Substitutions in a minibinder for the transcriptional regulator YfaX

The starting design is an 89-residue minibinder that rests two helices and their connecting loop against YfaX, an HTH-type transcriptional regulator from Enterobacterales. All structures here are computed, and each outcome comes from a prediction about the interface, not from a measured affinity.

Target sequence, possibly one domain of the protein: MLESTKVPALTRAIEILNLIGRIGPCSAATIIAELGIPKSTVYLLLGELKKQRFISMDNQDNYCLWTKLVELAGQALSKMDLRELARPRLTRLME

Starting design: DDDDDDADDAARRLANALAKLLKMAIPSFARSEEEVDDPAAKNFVRVFRFLSSSQKRKIAKELEKVAKTSKQPLIKELYEELKKIVEAQ

Structure prediction before any mutation:
């Protein structure tokens, strides 16, 4: 919640990303209305998120999630031991 | 027994979420004002390799539609890499 955060700009940026993920591409006006964040703050955050490639603007002036998310997912997978995710956990039960 | 089923279930749920992520990204490749860059394409392939065989075929088919009309050489290269991976299965 915004009231419980010490880093409001980060919290608000995360809320914007979560909103776009939930409802799909949406306009700045929709983001302002849904989150109740001041207009000037929303535009500053959208600018930074777009600069960092977390979002992009489509040809209808809607913001959509963009390639930084794919990049982070691929990087996370490359560091993950996927065999640990599938490894049986029966040792204690079988003894 | 439940531990083995839980691990397989977790891997399947992760593959499903990653497939949805790639499916969400593909239409944006055609519509975005910005170009896909090398790190994005590289990690797209990493995510793609985690998917099931049927998910890979579906994602490659969807990217093919975008690659046919894209002006970005990297999107065409990305499609060719996905096609190669699918054909090797």
């Amino acid at each position: 919640m915004l009231e419980s955060t010490k880093v409001p700009a980060l919290t608000r940026a995360i809320e914007i990303l979560n909103l776009i993920g939930r409802i799909g591409p949406c306009s700045a006006a929709t983001i302002i209305a849904e989150l109740g964040i001041p207009k000037s703050t929303v535009y500053l955050l959208l600018g930074e998120l777009k600069k960092q490639r977390f979002i992009s603007m489509d040809n209808q002036d809607n913001y959509c999630l963009w390639t930084k998310l794919v990049e982070l997912a691929g990087q996370a997978l490359s560091k993950m031991d996927l065999r640990e995710l599938a490894r049986p956990r029966l040792t204690r039960l079988m003894e | 027994d439940d531990d083995d089923d839980d691990a397989d279930d977790a891997a399947r749920r992760l593959a499903n979420a990653l497939a949805k992520l790639l499916k969400m990204a593909i239409p944006s490749f055609a519509r975005s004002e910005e170009e896909v860059d090398d790190p994005a394409a590289k990690n797209f392939v990493r995510v793609f390799r985690f998917l099931s065989s049927s998910q890979k075929r579906k994602i490659a088919k969807e990217l093919e539609k975008v690659a046919k009309t894209s002006k970005q050489p990297l999107i065409k290269e990305l499609y060719e890499e996905l096609k190669k991976i699918v054909e090797a299965q």

The binder's first helix lays L18, L21 and L22 against the target's helical residues L69, V70 and L77, then reaches target W66 with S28 and F29. The acidic loop that follows runs beside the target strand containing S56 and M57 and forms salt bridges with target K50 and R53. The second helix returns along the target from T67 to L82, presenting N43, F44, R46, V47 and F50. Each candidate is made from the running best, initially this design, and compared with it.

1. Binder L18, in the first helix, packs against target L77. What does L18E do? Predicted affinity decreases sharply, and the starting design remains the running best. The candidate has no reliable bound pose, so its contacts cannot be read. Glutamate probably costs twice here: it removes a contact between two leucines and brings a charge to a nonpolar surface that cannot replace the water around it.

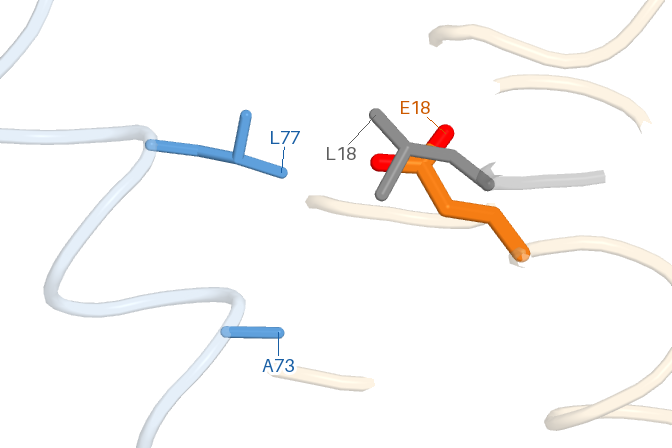
L18E beside target A73 and L77, with the old side chain in gray, the new one in orange and the target's residues in blue. Throughout, dashed lines are the polar contacts of just the one model drawn; the text follows the consensus of the predictions, so the two can differ.

2. In the second helix, binder F50 lies against target L77 and L82. How does F50K fare? There is a large decrease in predicted affinity, and the substitution is dropped. No dependable pose emerges. Lysine has a stretch of hydrocarbon, but a flexible chain with a charged tip is probably a poor replacement for a broad ring covering two leucines.

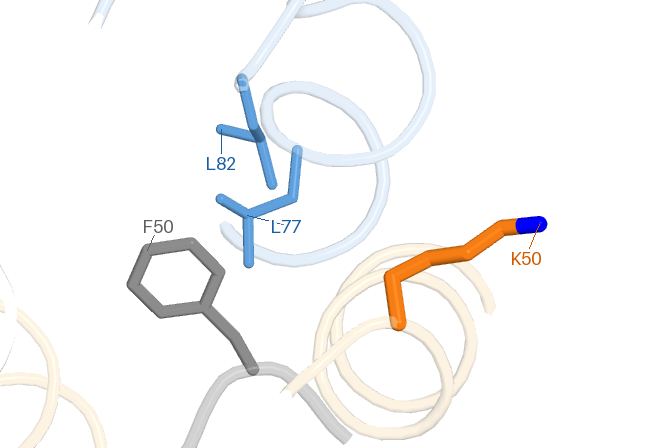
F50K, laid onto the earlier design's pose, with target L77 and L82.

3. What happens with F50R, which replaces that same ring on target L77 and L82 with arginine? Predicted affinity decreases steeply, leaving the starting design in place. The binding mode is again uncertain. Arginine ends in a flat group, but that group is charged and needs hydrogen-bond partners, which leucine side chains cannot supply.

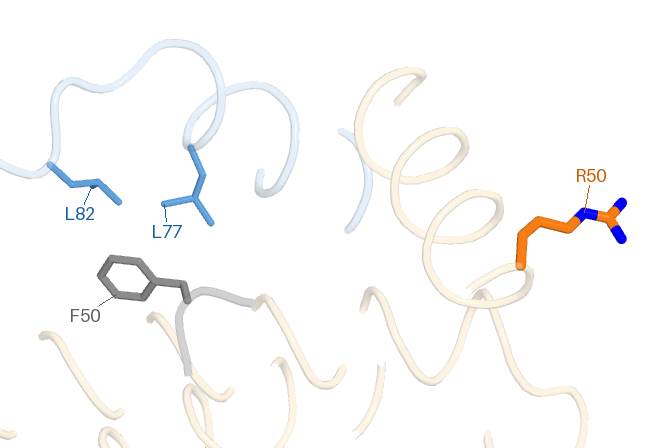
F50R, laid onto the earlier design's pose, with target L77 and L82.

4. Binder S28 touches target W66, while binder E33 makes a backbone hydrogen bond with target M57 and sits near the like charge of target D61. What follows from S28N/E33D? Predicted affinity increases, and this candidate becomes the running best. N28 packs against target C64 and W66 and hydrogen-bonds to the backbone of L65. D33 keeps the backbone bond, packs on target M57, and adds a salt bridge to target K50 and a hydrogen bond to S56, with no close approach to D61. The longer amide seems to reach a backbone partner and the shorter acid to find better neighbors, but their contributions cannot be separated.

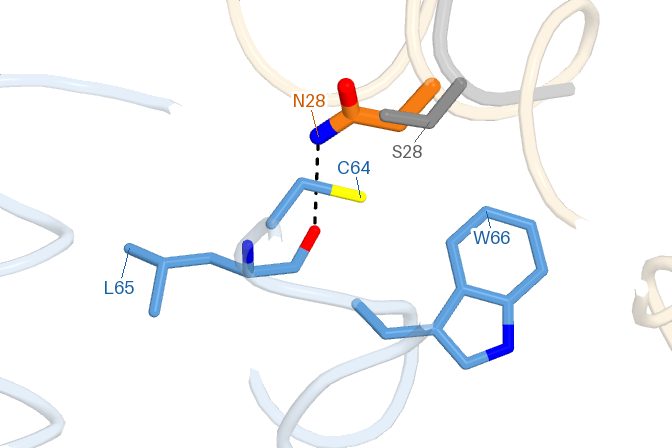
S28N with target C64, L65 and W66.

5. Binder A25, in the first helix, only grazes target V70. What is the effect of A25P? Predicted affinity decreases greatly, so alanine stays. The complex cannot be modelled with confidence. Proline lacks the backbone hydrogen that a helix uses for bonding, and it may distort a segment that carries contacts on both sides of this position.

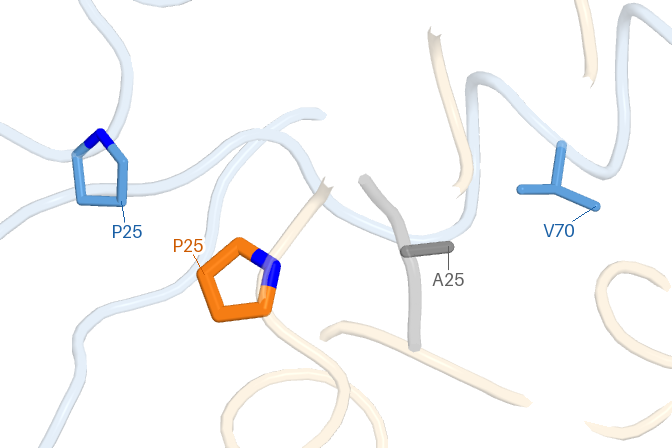
A25P, laid onto the earlier design's pose, with the target's own P25 and V70.

6. Binder A11, early in the first helix, has no consistent contact with the target. Does A11R matter? It does: predicted affinity increases, and the arginine is carried forward. R11 only brushes target L85. Farther away, binder R31 regains a salt bridge with target D58, and binder E34 gains a hydrogen bond to target S56. The arginine's own contact hardly explains the improvement, which may be indirect.

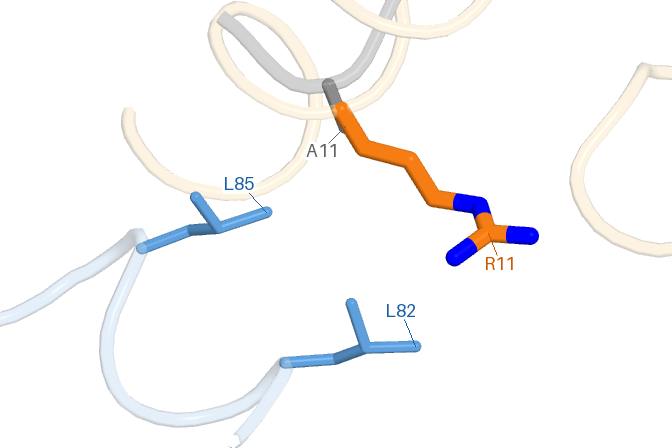
A11R with target L82 and L85.

7. Binder V47, in the second helix, packs against target A73 and L77. What comes of V47A? A large decrease in predicted affinity rules out carrying it forward. No trustworthy pose is found. Alanine suits a helix, but losing valine's two methyl branches probably leaves a gap where the binder and target helices meet.

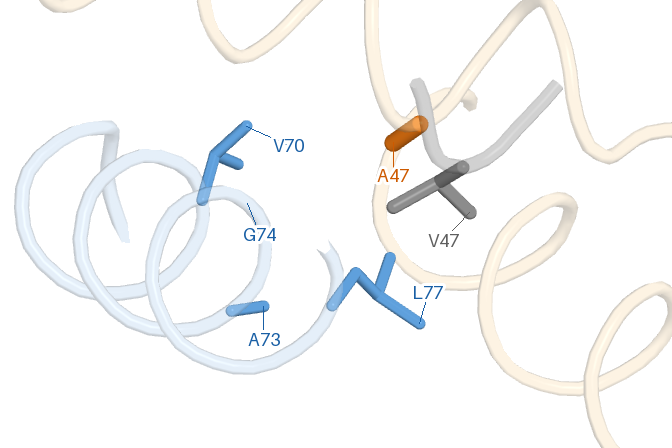
V47A with target V70, A73, G74 and L77.

8. At the end of the first helix, binder R31 packs against target P25, D58 and C64 and forms a salt bridge with D58. How does R31N compare? Predicted affinity decreases, and arginine is retained. N31 makes only glancing contact with target M57, D58 and N59. Binder D33 picks up a salt bridge to target K50, while binder E34 loses its hydrogen bond to target S56. Asparagine appears to lack both the reach for the packing and the charge to pair with D58.

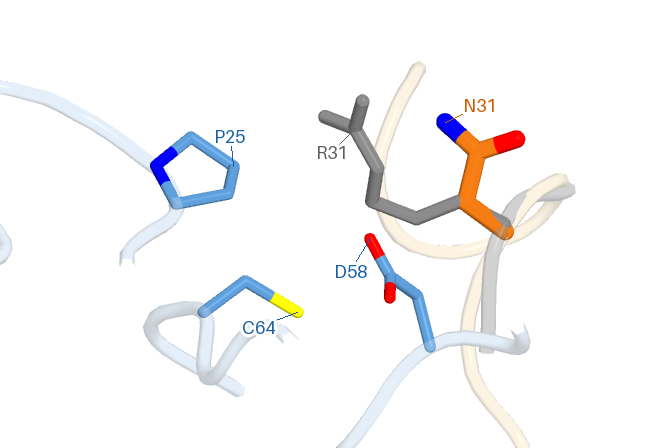
R31N with target P25, D58 and C64.

9. Binder F29 rests on target W66. What does F29N change? Predicted affinity decreases, and the running best is unchanged. The binder shifts, with N29 now touching target N59 and making a hydrogen bond to it that involves the backbone. New contacts arise along the first helix, from binder A10, K20 and L22 to target A86, G21 and V70 respectively, but binder N28 loses its hold on target C64, L65 and W66. The aromatic contact probably helps keep this end of the helix in position.

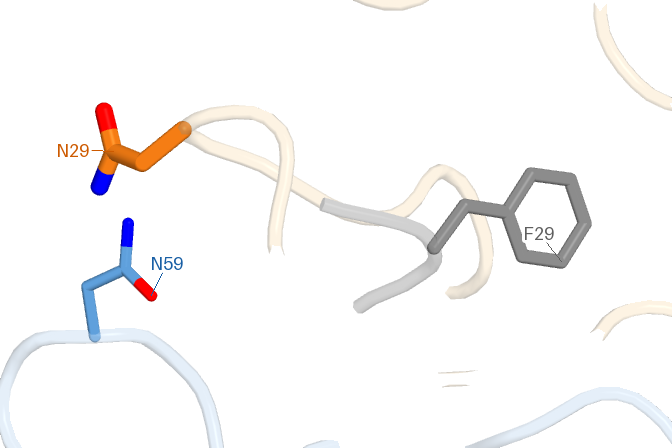
F29N with target N59, the old binder laid onto the new pose.

10. Binder V47 sits against target A73 and L77; what is the result of V47F? Predicted affinity decreases by a wide margin, and valine stays. The candidate has no well-defined pose. Phenylalanine is nonpolar, but its ring is probably too bulky for the space between the helices. Together with the alanine result, this suggests a site that selects for size and shape.

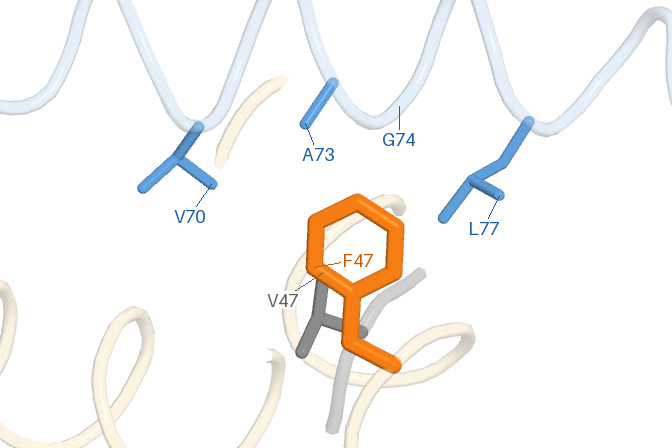
V47F with target V70, A73, G74 and L77.

11. What about A25E, where the binder's alanine makes only light contact with target V70? The decrease in predicted affinity is large, and the candidate is set aside. Its placement on the target is unresolved. Glutamate is generally comfortable in a helix, so the likelier problem is its charge, which would lie near the largely nonpolar side chains of target L65, W66 and V70.

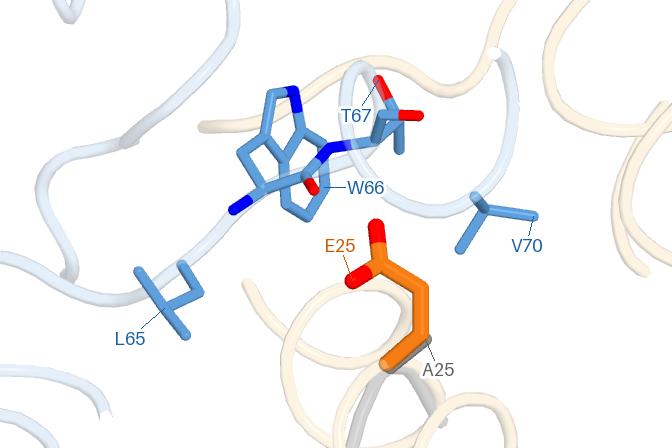
A25E, laid onto the earlier design's pose, with target L65, W66, T67 and V70.

12. Binder M24 packs on target L65, and binder F50 on target L77 and L82. How does M24V/F50Y fare? Predicted affinity decreases, and neither substitution is kept. V24 has no lasting target contact, whereas Y50 still covers both leucines. Binder D33 gains bonds to target K50, S56 and M57, but the binder's R31 salt bridge to target D58 and E34 hydrogen bond to target S56 disappear. The shorter side chain at 24 is a plausible cause, although a cost from tyrosine's hydroxyl cannot be excluded.

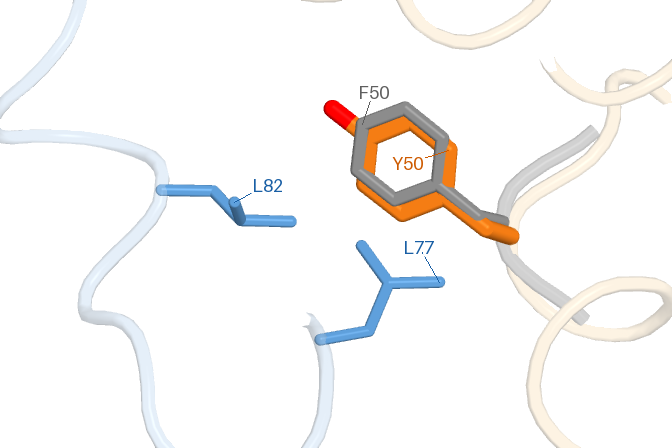
F50Y with target L77 and L82.

13. Binder D9 has no regular target contact, while binder N43 packs on target E71 and G74 and hydrogen-bonds to the backbone of Q75. What does D9A/N43Q do? Predicted affinity increases, making this the running best. A9 remains out of contact. Q43 preserves the asparagine's interactions and also packs on target Q75. Binder V36 gains contact with target T67, though binder D37 approaches the like charge of target E71, and binder P39 and V47 lose touch with target E71 and L77 respectively. Glutamine's extra reach may help, as may alanine's preference for helices; the pairing leaves the credit undecided.

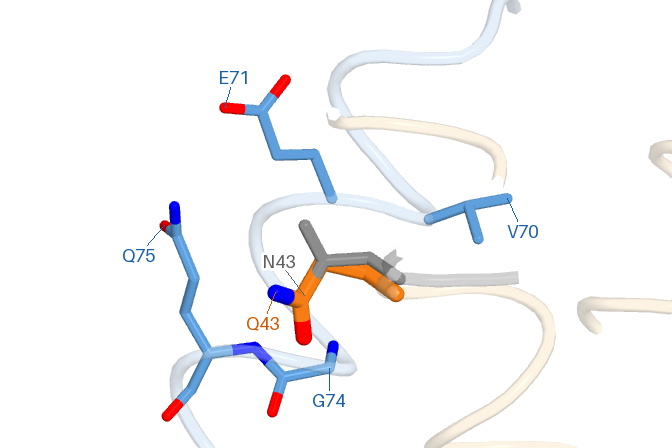
N43Q with target V70, E71, G74 and Q75.

14. Binder E34 forms salt bridges with target K50 and R53, hydrogen-bonds to S56 and packs on W66. Binder R46 lies against target G74 and S78. What is the outcome of E34G/R46A? Predicted affinity decreases heavily, and both original residues stay. No convincing pose remains. Glycine removes a network of polar contacts and may loosen the loop, while alanine gives up arginine's long packing surface. Either or both could be responsible.

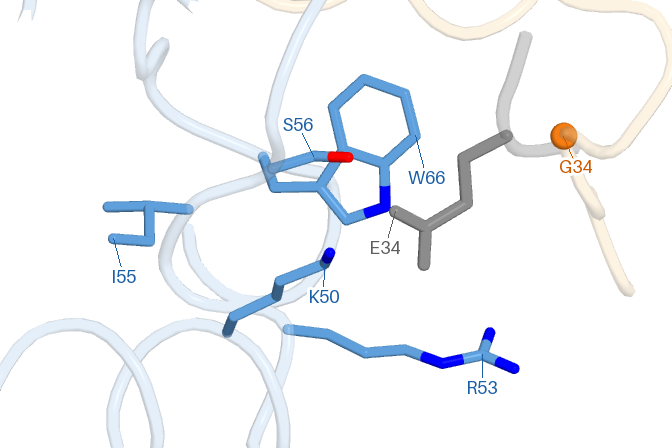
E34G with target K50, R53, I55, S56 and W66.

15. Binder A25 still just skims target V70. What happens with A25I? Predicted affinity increases, and isoleucine joins the running best. I25 packs against target L65, W66 and V70. Nearby, binder L21, L22 and F29 gain contacts with target L69, V70 and T67 respectively, while binder A7, R31 and D37 lose packing on target A86, C64 and R53. Isoleucine seems to fill a nonpolar space that alanine leaves open, without glutamate's charge or proline's disruption of the backbone.

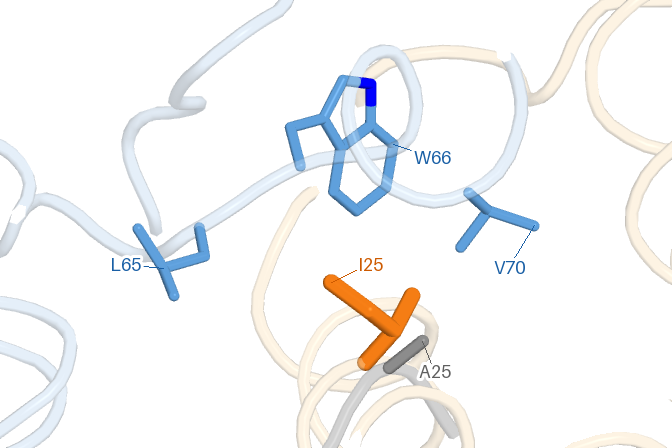
A25I with target L65, W66 and V70.

16. Binder V47 now packs on target A73 alone. How does V47N fare? Predicted affinity decreases sharply, so the substitution is discarded. The pose shifts, and N47 hydrogen-bonds to the backbone of target V70. Binder L14 gains contact with target L77, and binder D33 with target K50 and M57. However, binder F29 leaves target T67, and binder E34 loses its bonds to target R53 and S56. A new hydrogen bond apparently cannot replace valine's snug nonpolar fit, even when the side chain is of similar size.

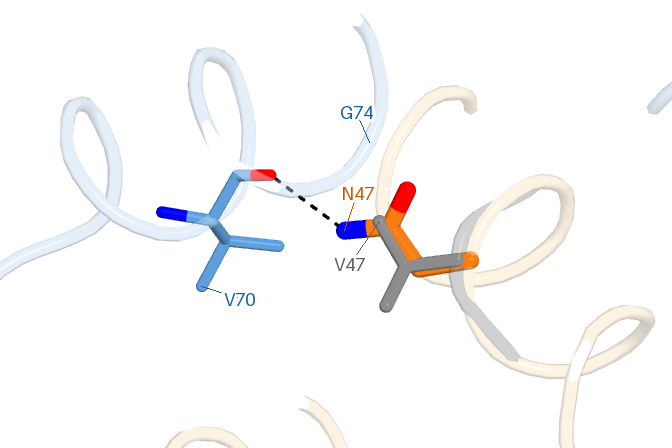
V47N with target V70 and G74, the old binder laid onto the new pose.

17. In the loop, binder S32 hydrogen-bonds to target S56 and the backbone of M57, and packs on W66. What does S32M bring? Predicted affinity decreases, and serine is kept. M32 touches target S56, M57, D58, C64 and W66 but makes neither hydrogen bond. Binder R31 regains contact with target C64, while binder F29 loses target T67. The wider packing probably fails to make up for a small hydroxyl that fastens the loop to the target strand.

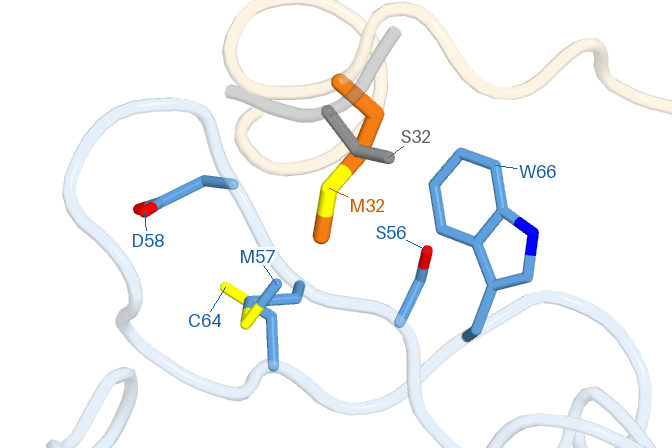
S32M with target S56, M57, D58, C64 and W66.

The best design overall is candidate 15, which carries D9A/A11R/A25I/S28N/E33D/N43Q. Its predicted affinity is far higher than that of the starting design, and its interface is modelled with confidence.

Final design: DDDDDDADAARRRLANALAKLLKMIIPNFARSDEEVDDPAAKQFVRVFRFLSSSQKRKIAKELEKVAKTSKQPLIKELYEELKKIVEAQ

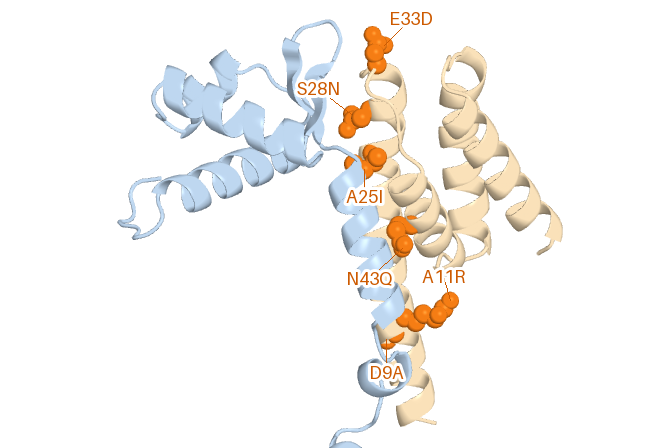
The whole final complex, with the target in pale blue, the binder in pale orange and the side chains that differ from the start as orange spheres.

Against this target, the predictions favor a closely fitted nonpolar surface with polar contacts at its edge. The surface comes from the binder's leucine at 18 on target L77, isoleucine at 25 on target L65, W66 and V70, phenylalanine at 29 on target W66, valine at 47 on target A73, and phenylalanine at 50 on target L77 and L82. Position 47 looks especially demanding, since smaller, larger and polar replacements all bring large decreases in predicted affinity.

At the edge, the predictions favor binder arginine at 31 to pair with target D58 and serine at 32 to bond with target S56 and M57. They also support the binder's N28 with D33, Q43 with A9, and retention of E34 with R46, although these are tested only in pairs. Arginine at 11 is favored for reasons the contacts leave unclear. The changes to avoid are charges at 18, 25 or 50, proline at 25, and trading the aromatic ring at 29 or the polar anchors at 31 and 32 for side chains that cannot make the same interactions.